# Fitting a nanobody to a bacterial endonuclease

The nanobody covers a patch of a bacterial endonuclease made up of an exposed strand, neighbouring helices and the C-terminal tail. This surface mixes hydrophobic side chains with charged groups and backbone atoms available for hydrogen bonding.

Target sequence: MYTVYALYNTKHQKIYVGQTQDLSARLQMHRDKVFKGYTSKFDGDWIVIYSEPAKTRSEALKREKALKSYRGREFIKQQIPL

Starting nanobody: QVQLVESGGGLVQAGGSLRLSCAASGFTLRDNSVRWYRQAPGKEREWVAAIISGVDITYYADSVKGRFTISRDNAKNTVYLQMNSLKPEDTAVYYCNVVVGPNLSAPPEYWGQGTQVTVSA

Computed backbone of the complex, before any changes:
Amino acid sequence: MYTVYALYNTKHQKIYVGQTQDLSARLQMHRDKVFKGYTSKFDGDWIVIYSEPAKTRSEALKREKALKSYRGREFIKQQIPL
Amino acid sequence: QVQLVESGGGLVQAGGSLRLSCAASGFTLRDNSVRWYRQAPGKEREWVAAIISGVDITYYADSVKGRFTISRDNAKNTVYLQMNSLKPEDTAVYYCNVVVGPNLSAPPEYWGQGTQVTVSA
């Protein structure tokens, strides 16, 4: 079982979309700056603003791509709670 | 027909408690983030609390942290805002709000009609 999720950086107003089999572990890795990717480029807190389940890796990758599109990012912006 | 209906507001003395409900019909709250906002007379609407879709993650405005708790009862398709240690400055109309996913093309946004909370000194 996979989770497709979106993070929001409150300091820089940036959105990150990812997918994982273990959301708790993945969120800890983002907080600890273990990844050398996009979220490590910006200081400040990355908070979870959206998640959805996916049954397979193929479905998770398809949804991740859709959420990274222009329309997907507009939908994610509407999910910002603050 | 999709609706959000707030209830549970009323008049209470400072230090008291109220529990607000946001009941949904026409869609399932389980898979959607739910937000509470409030608007006091003469002020802009302000965000109060949120519970995030698909996870047990909640967020609160600084002014209500430690006093308010948002929760979800999926069996009743309802989100609650438990308000403790109420202060006169919490006086406002309280609204719940949802942007329904996962439709990415023009996802519908819904607001309830609001419920009045009045906290007397």

Residues are numbered sequentially along each chain, not by an antibody scheme. Nothing here is measured in a lab: the structures and the effect of each replacement are computed. Each round modifies the binder, starting from the best design so far.

## Round 1

What do R35→K and P107→I do? R35 in CDR1 hydrogen-bonds to the backbone of target Q78 and I80, while P107 in CDR3 rests against target F75.

Prediction: Modelled binding is improved, and both replacements are kept. K35 and I107 hold the same partners as their predecessors. Lysine may fit the backbone site more easily, or isoleucine may suit the aromatic ring better, but their effects cannot be separated.

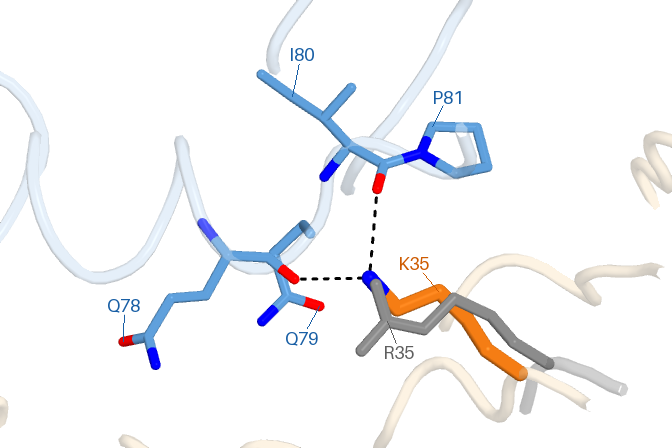
R35→K beside target Q78, Q79, I80 and P81, with the old side chain gray, the new one orange and target residues blue. Dashes in these pictures mark polar contacts in a single prediction; the description keeps to bonds found in a majority of the models.

## Round 2

How does CDR3 respond to G101→E and N103→D? The backbone of G101 hydrogen-bonds to target R63, which N103 only grazes.

Prediction: The modelled interaction gets weaker, so the pair is dropped. E101 forms a salt bridge with R63 and meets target F75, but lies near negatively charged target E52. D103 has no lasting partner, and binder P102 loses its backbone bond to R63. Repulsion and lost backbone bonding may outweigh the salt bridge.

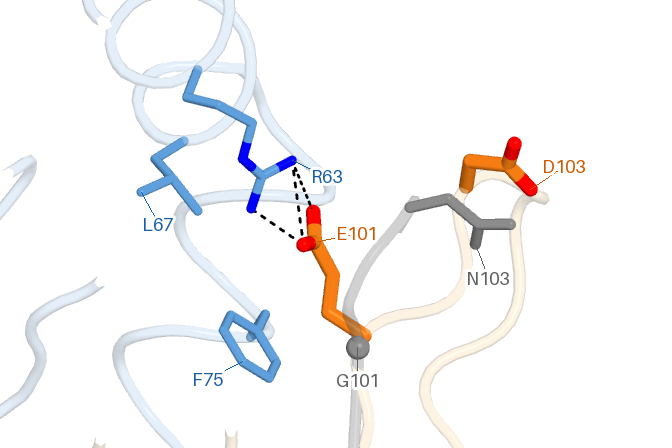
G101→E and N103→D with target R63, L67 and F75.

## Round 3

What follows from Y59→D and S105→Q? Y59 in CDR2 lies against target I47, V48 and P81 and hydrogen-bonds to the V48 backbone. S105 in CDR3 brushes target R71.

Prediction: This is a much poorer predicted binder and is discarded. D59 hardly reaches I47 and P81, and binder S33 loses its bond to target Q79, although the Q105 backbone bonds to R71. The likeliest cost is trading an aromatic ring for a short, charged group on a hydrophobic patch.

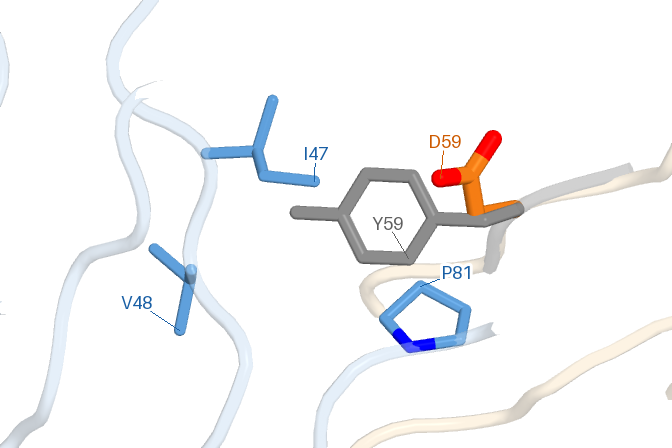
Y59→D with target I47, V48 and P81.

## Round 4

What happens with G54→L? This CDR2 glycine makes only glancing contact with target S51.

Prediction: Computed binding is essentially unchanged, and the best design so far stands. Leucine spreads over target S51, E52 and P53, but covering this largely polar stretch apparently adds little by itself.

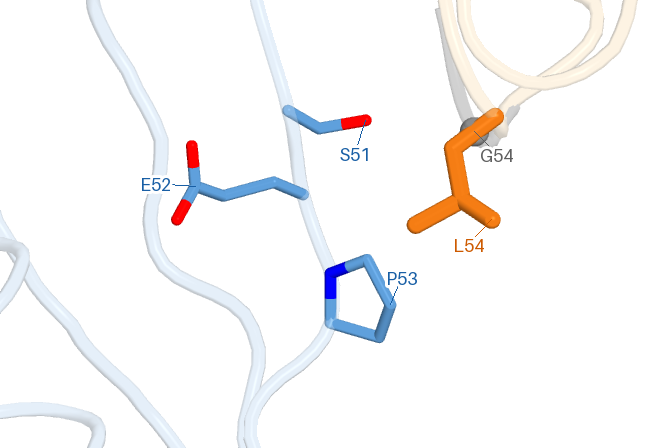
G54→L with target S51, E52 and P53.

## Round 5

What if G54→L comes with P102→L? G54 skims target S51, and P102 in CDR3 bonds through its backbone to target R63.

Prediction: Predicted affinity increases, and both replacements carry forward. L54 again covers target S51, E52 and P53, while L102 retains the backbone bond. Since G54→L alone is neutral, P102→L appears to matter, either independently or together with it. The contacts do not show why.

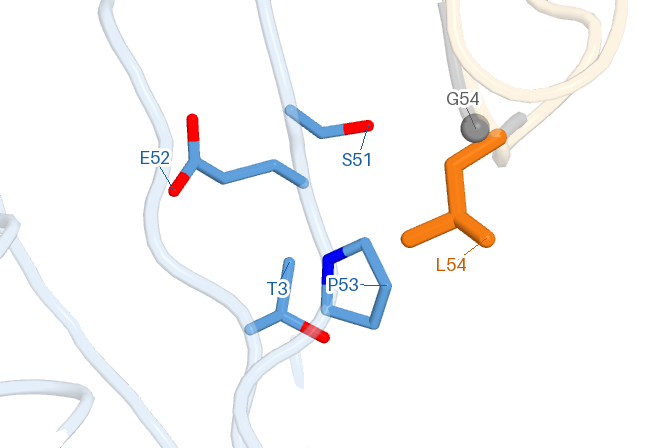
G54→L with target T3, S51, E52 and P53.

## Round 6

How do L54→I and L104→N fare? L54 covers target S51, E52 and P53, and L104 in CDR3 nestles among target A66, L67, G72 and F75.

Prediction: Predicted binding is sharply reduced, so both leucines stay. I54 reaches only P53, and N104 has no stable contact. Hydrogen bonds also vanish from binder S33, K35 and G101 to target Q79, I80 and R63, respectively. A polar amide probably cannot replace leucine as a hydrophobic anchor, though I54 may share the blame.

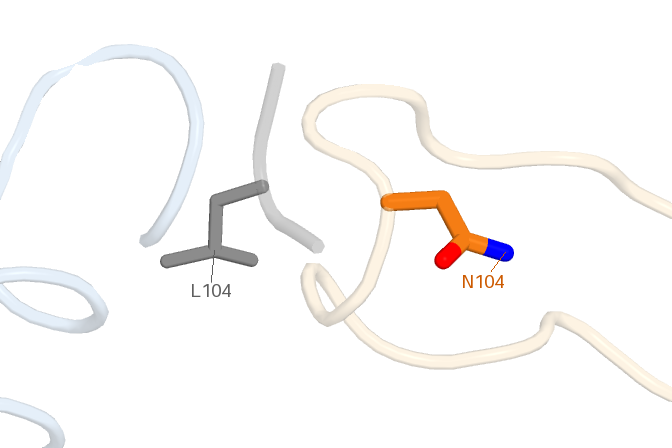
L104→N, with the old binder laid onto the new pose and no target residue near enough to draw.

## Round 7

What does S33→N do in CDR1, where serine hydrogen-bonds to target Q79?

Prediction: The modelled interaction gets stronger, making this the best design so far. N33 keeps that bond, rests against Q79 and also bonds to the backbone of target I49. Its longer side chain, ending in an amide that both donates and accepts hydrogen bonds, seems to bridge strand and helix.

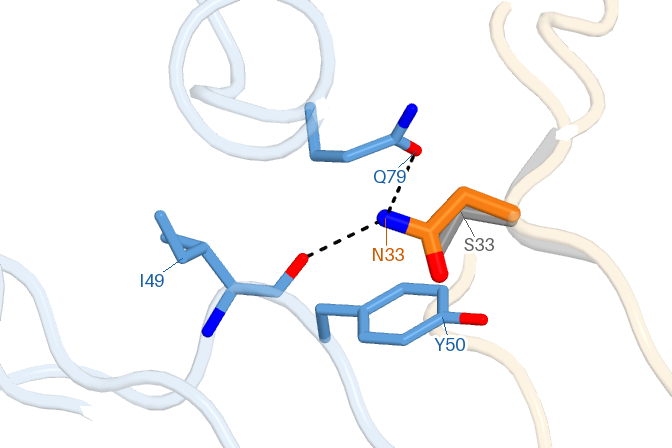
S33→N with target I49, Y50 and Q79.

## Round 8

What comes of Y59→F and G101→F? Y59 contacts target I47, V48 and P81 and bonds to the V48 backbone. G101 makes a backbone bond to target R63.

Prediction: Predicted affinity stays about level, and neither replacement is kept. F59 retains I47 and P81 but loses V48. F101 preserves its backbone bond and lies against target R63, A66, L67, G72 and F75. Binder N33 and K35 loosen around target Q79, and K35 loses its bond to target I80. Gains and losses may cancel.

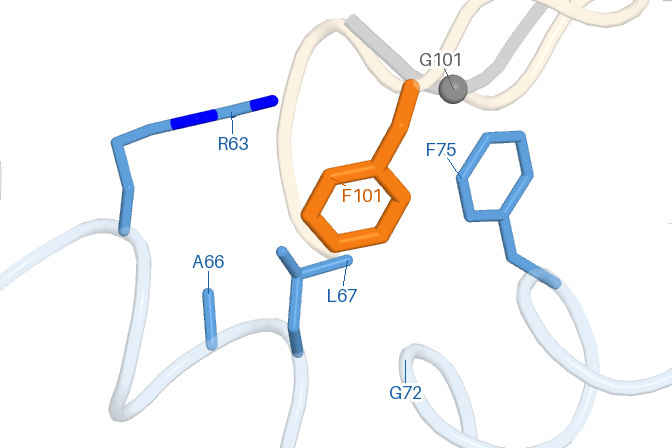
G101→F with target R63, A66, L67, G72 and F75.

## Round 9

What is the effect of V99→D and A106→L in CDR3? V99 sits against target F75 and Q78, while A106 grazes target R71.

Prediction: Predicted affinity decreases steeply, and the pair is rejected. D99 still meets F75 and bonds to target Q79, but leaves Q78; L106 finds no steady partner. Binder N33 and K35 stop resting on Q79, and K35 loses target I80. A charge beside the aromatic ring may disturb this network, though its effect is not isolated.

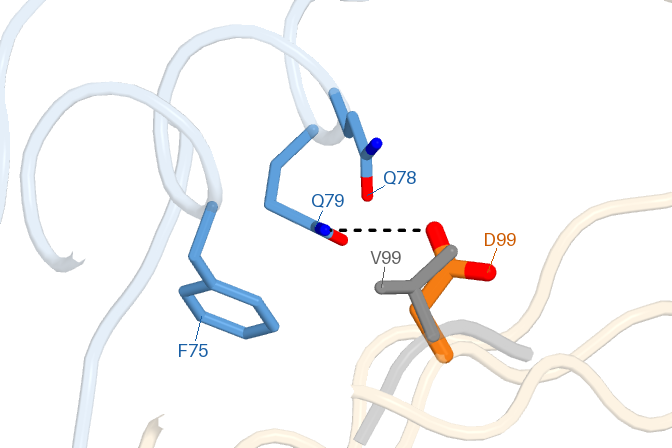
V99→D with target F75, Q78 and Q79.

## Round 10

Where do K35→R and V100→L lead? K35 bonds to the backbone of target Q78 and I80 and leans on target Q79. V100 in CDR3 scarcely reaches target F75.

Prediction: The result is a poorer predicted binder and is set aside. R35 keeps only the Q78 bond, while L100 remains peripheral. Arginine reaches I80 in the starting design, so its bulkier tip may simply fit the present surroundings less well.

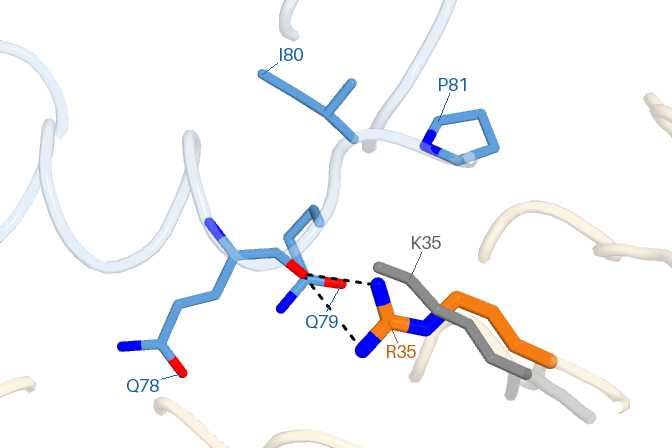
K35→R with target Q78, Q79, I80 and P81.

## Round 11

How does I52→H play out in CDR2, where isoleucine lies against target I49 and Y50?

Prediction: The modelled interaction gets far weaker, so I52 stays. Histidine touches target V48 through S51 and hydrogen-bonds to S51. However, binder S53 loses its backbone bond to S51, and binder K35 slips off target Q79. The polar ring probably disrupts the close fit along the strand despite its added contacts.

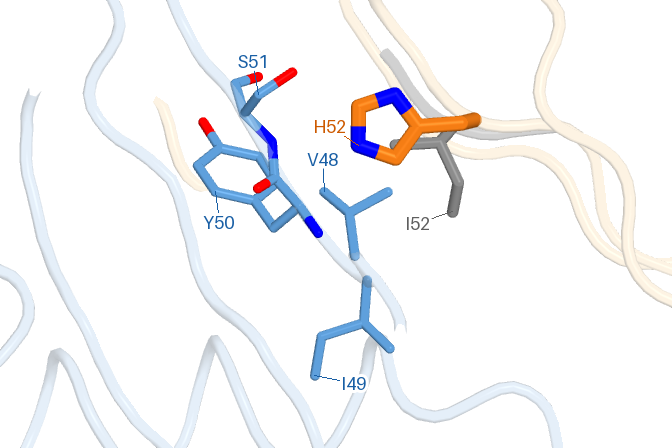
I52→H with target V48, I49, Y50 and S51.

## Round 12

What about V100→N, where valine lightly brushes target F75?

Prediction: Modelled binding is about the same, and valine is retained. Asparagine makes equally slight contact, suggesting that this side chain contributes little to the interface.

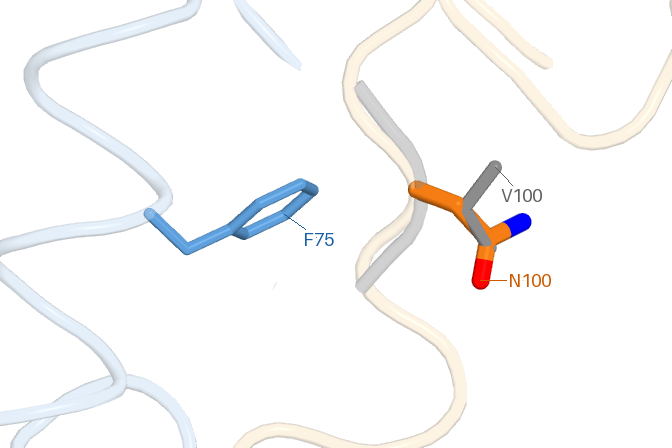
V100→N with target F75.

## Round 13

What results from G101→R and A106→T? G101 bonds through its backbone to target R63, and A106 just reaches target R71.

Prediction: Predicted binding is reduced, and neither replacement carries forward. R101 forms a salt bridge with target E52 but approaches positively charged R63; T106 stays marginal. Binder L102 gains target F75, while binder L104 loses target A66, L67 and G72. With opposite target charges nearby, either charge at position 101 probably meets repulsion.

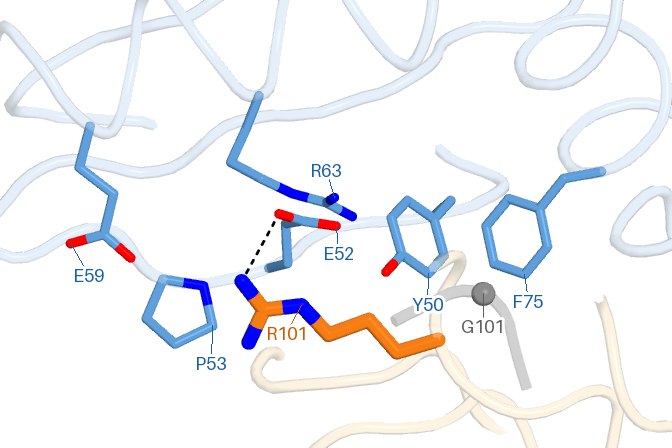
G101→R with nearby target residues, including E52, R63 and F75.

## Round 14

How does the design take I57→V in CDR2, where isoleucine rests on target V48?

Prediction: Computed affinity holds roughly steady, and I57 remains. Valine also reaches V48, so the smaller hydrophobic side chain appears sufficient.

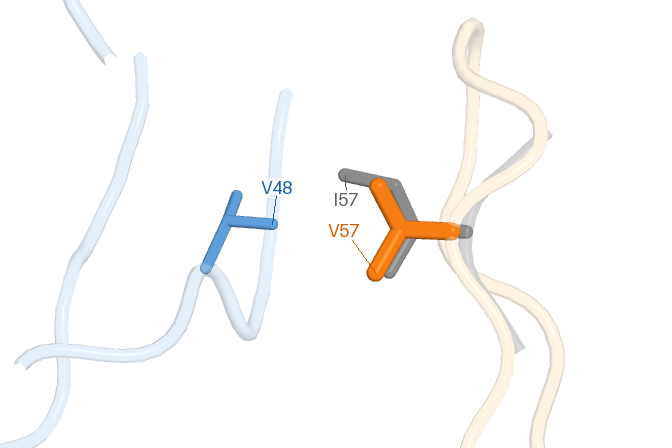
I57→V with target V48.

## Round 15

What do S53→G and S105→R bring? S53 in CDR2 hydrogen-bonds to target S51 through both backbone and side chain, and the S105 backbone bonds to target R71.

Prediction: This is a comparable predicted binder and is not adopted. The serine side-chain bond to S51 disappears, but both backbone bonds survive, and binder D31 gains contact with target P53. These positions seem to work mainly through their backbones.

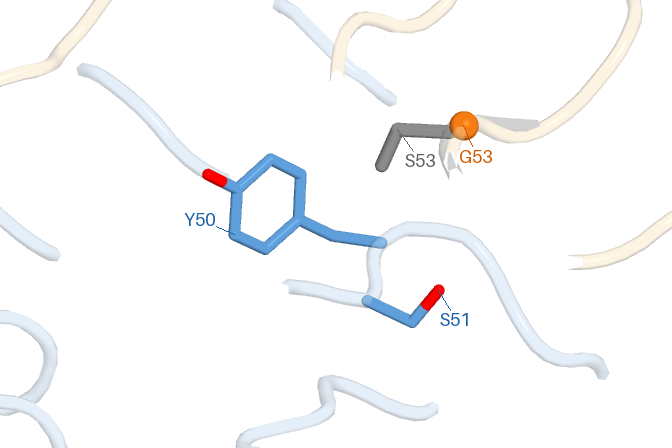
S53→G with target Y50 and S51.

## Round 16

What happens with R30→S in CDR1, where arginine has no persistent target contact?

Prediction: Predicted binding is effectively unchanged, so R30 stays. Serine also finds no partner, consistent with a position outside the interface.

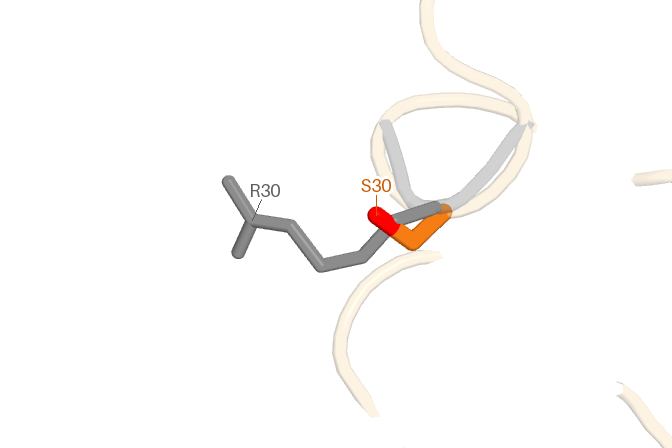
R30→S, with no target residue near enough to draw.

## What does this target want from a binder?

The best design overall comes from round 7 and carries S33→N, R35→K, G54→L, P102→L and P107→I. It is a far better predicted binder than the starting nanobody, with a confidently modelled interface.

Final sequence: QVQLVESGGGLVQAGGSLRLSCAASGFTLRDNNVKWYRQAPGKEREWVAAIISLVDITYYADSVKGRFTISRDNAKNTVYLQMNSLKPEDTAVYYCNVVVGLNLSAIPEYWGQGTQVTVSA

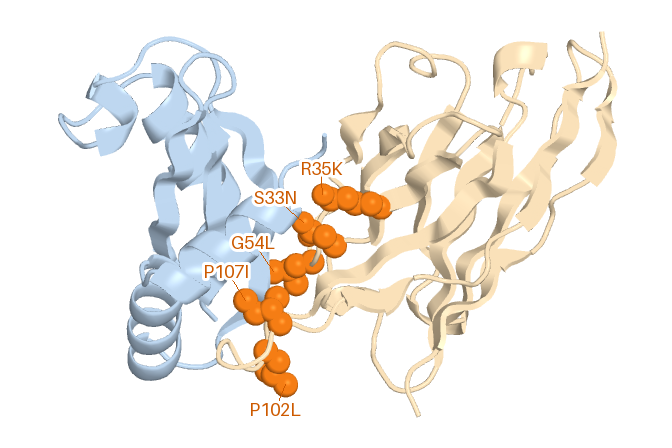
The final complex, with the target pale blue, the binder pale orange and side chains that differ from the start as orange spheres.

Along the target's strand and tail, the predictions favor hydrophobic or aromatic side chains: binder I52 on target I49 and Y50, isoleucine or valine at binder position 57 on target V48, a ring at binder position 59 on target I47 and P81, and framework W47 on target P81 and L82. On the helices, they favor binder V99, L104 and I107 around target F75. The binder's L54 and L102 help when introduced together.

Between these patches, the predictions favor well-placed polar groups: binder N33 linking target I49 and Q79, and binder K35 reaching the backbone of target Q78 and I80. Binder positions 53, 101 and 105 add backbone bonds to target S51, R63 and R71, respectively.

The predictions argue against histidine at binder position 52. Less certainly, because these replacements come in pairs, they also disfavor aspartate at 59 or 99, asparagine at 104 and either charge at 101. Extra contacts do not appear to help when they displace existing backbone bonds or hydrophobic anchors.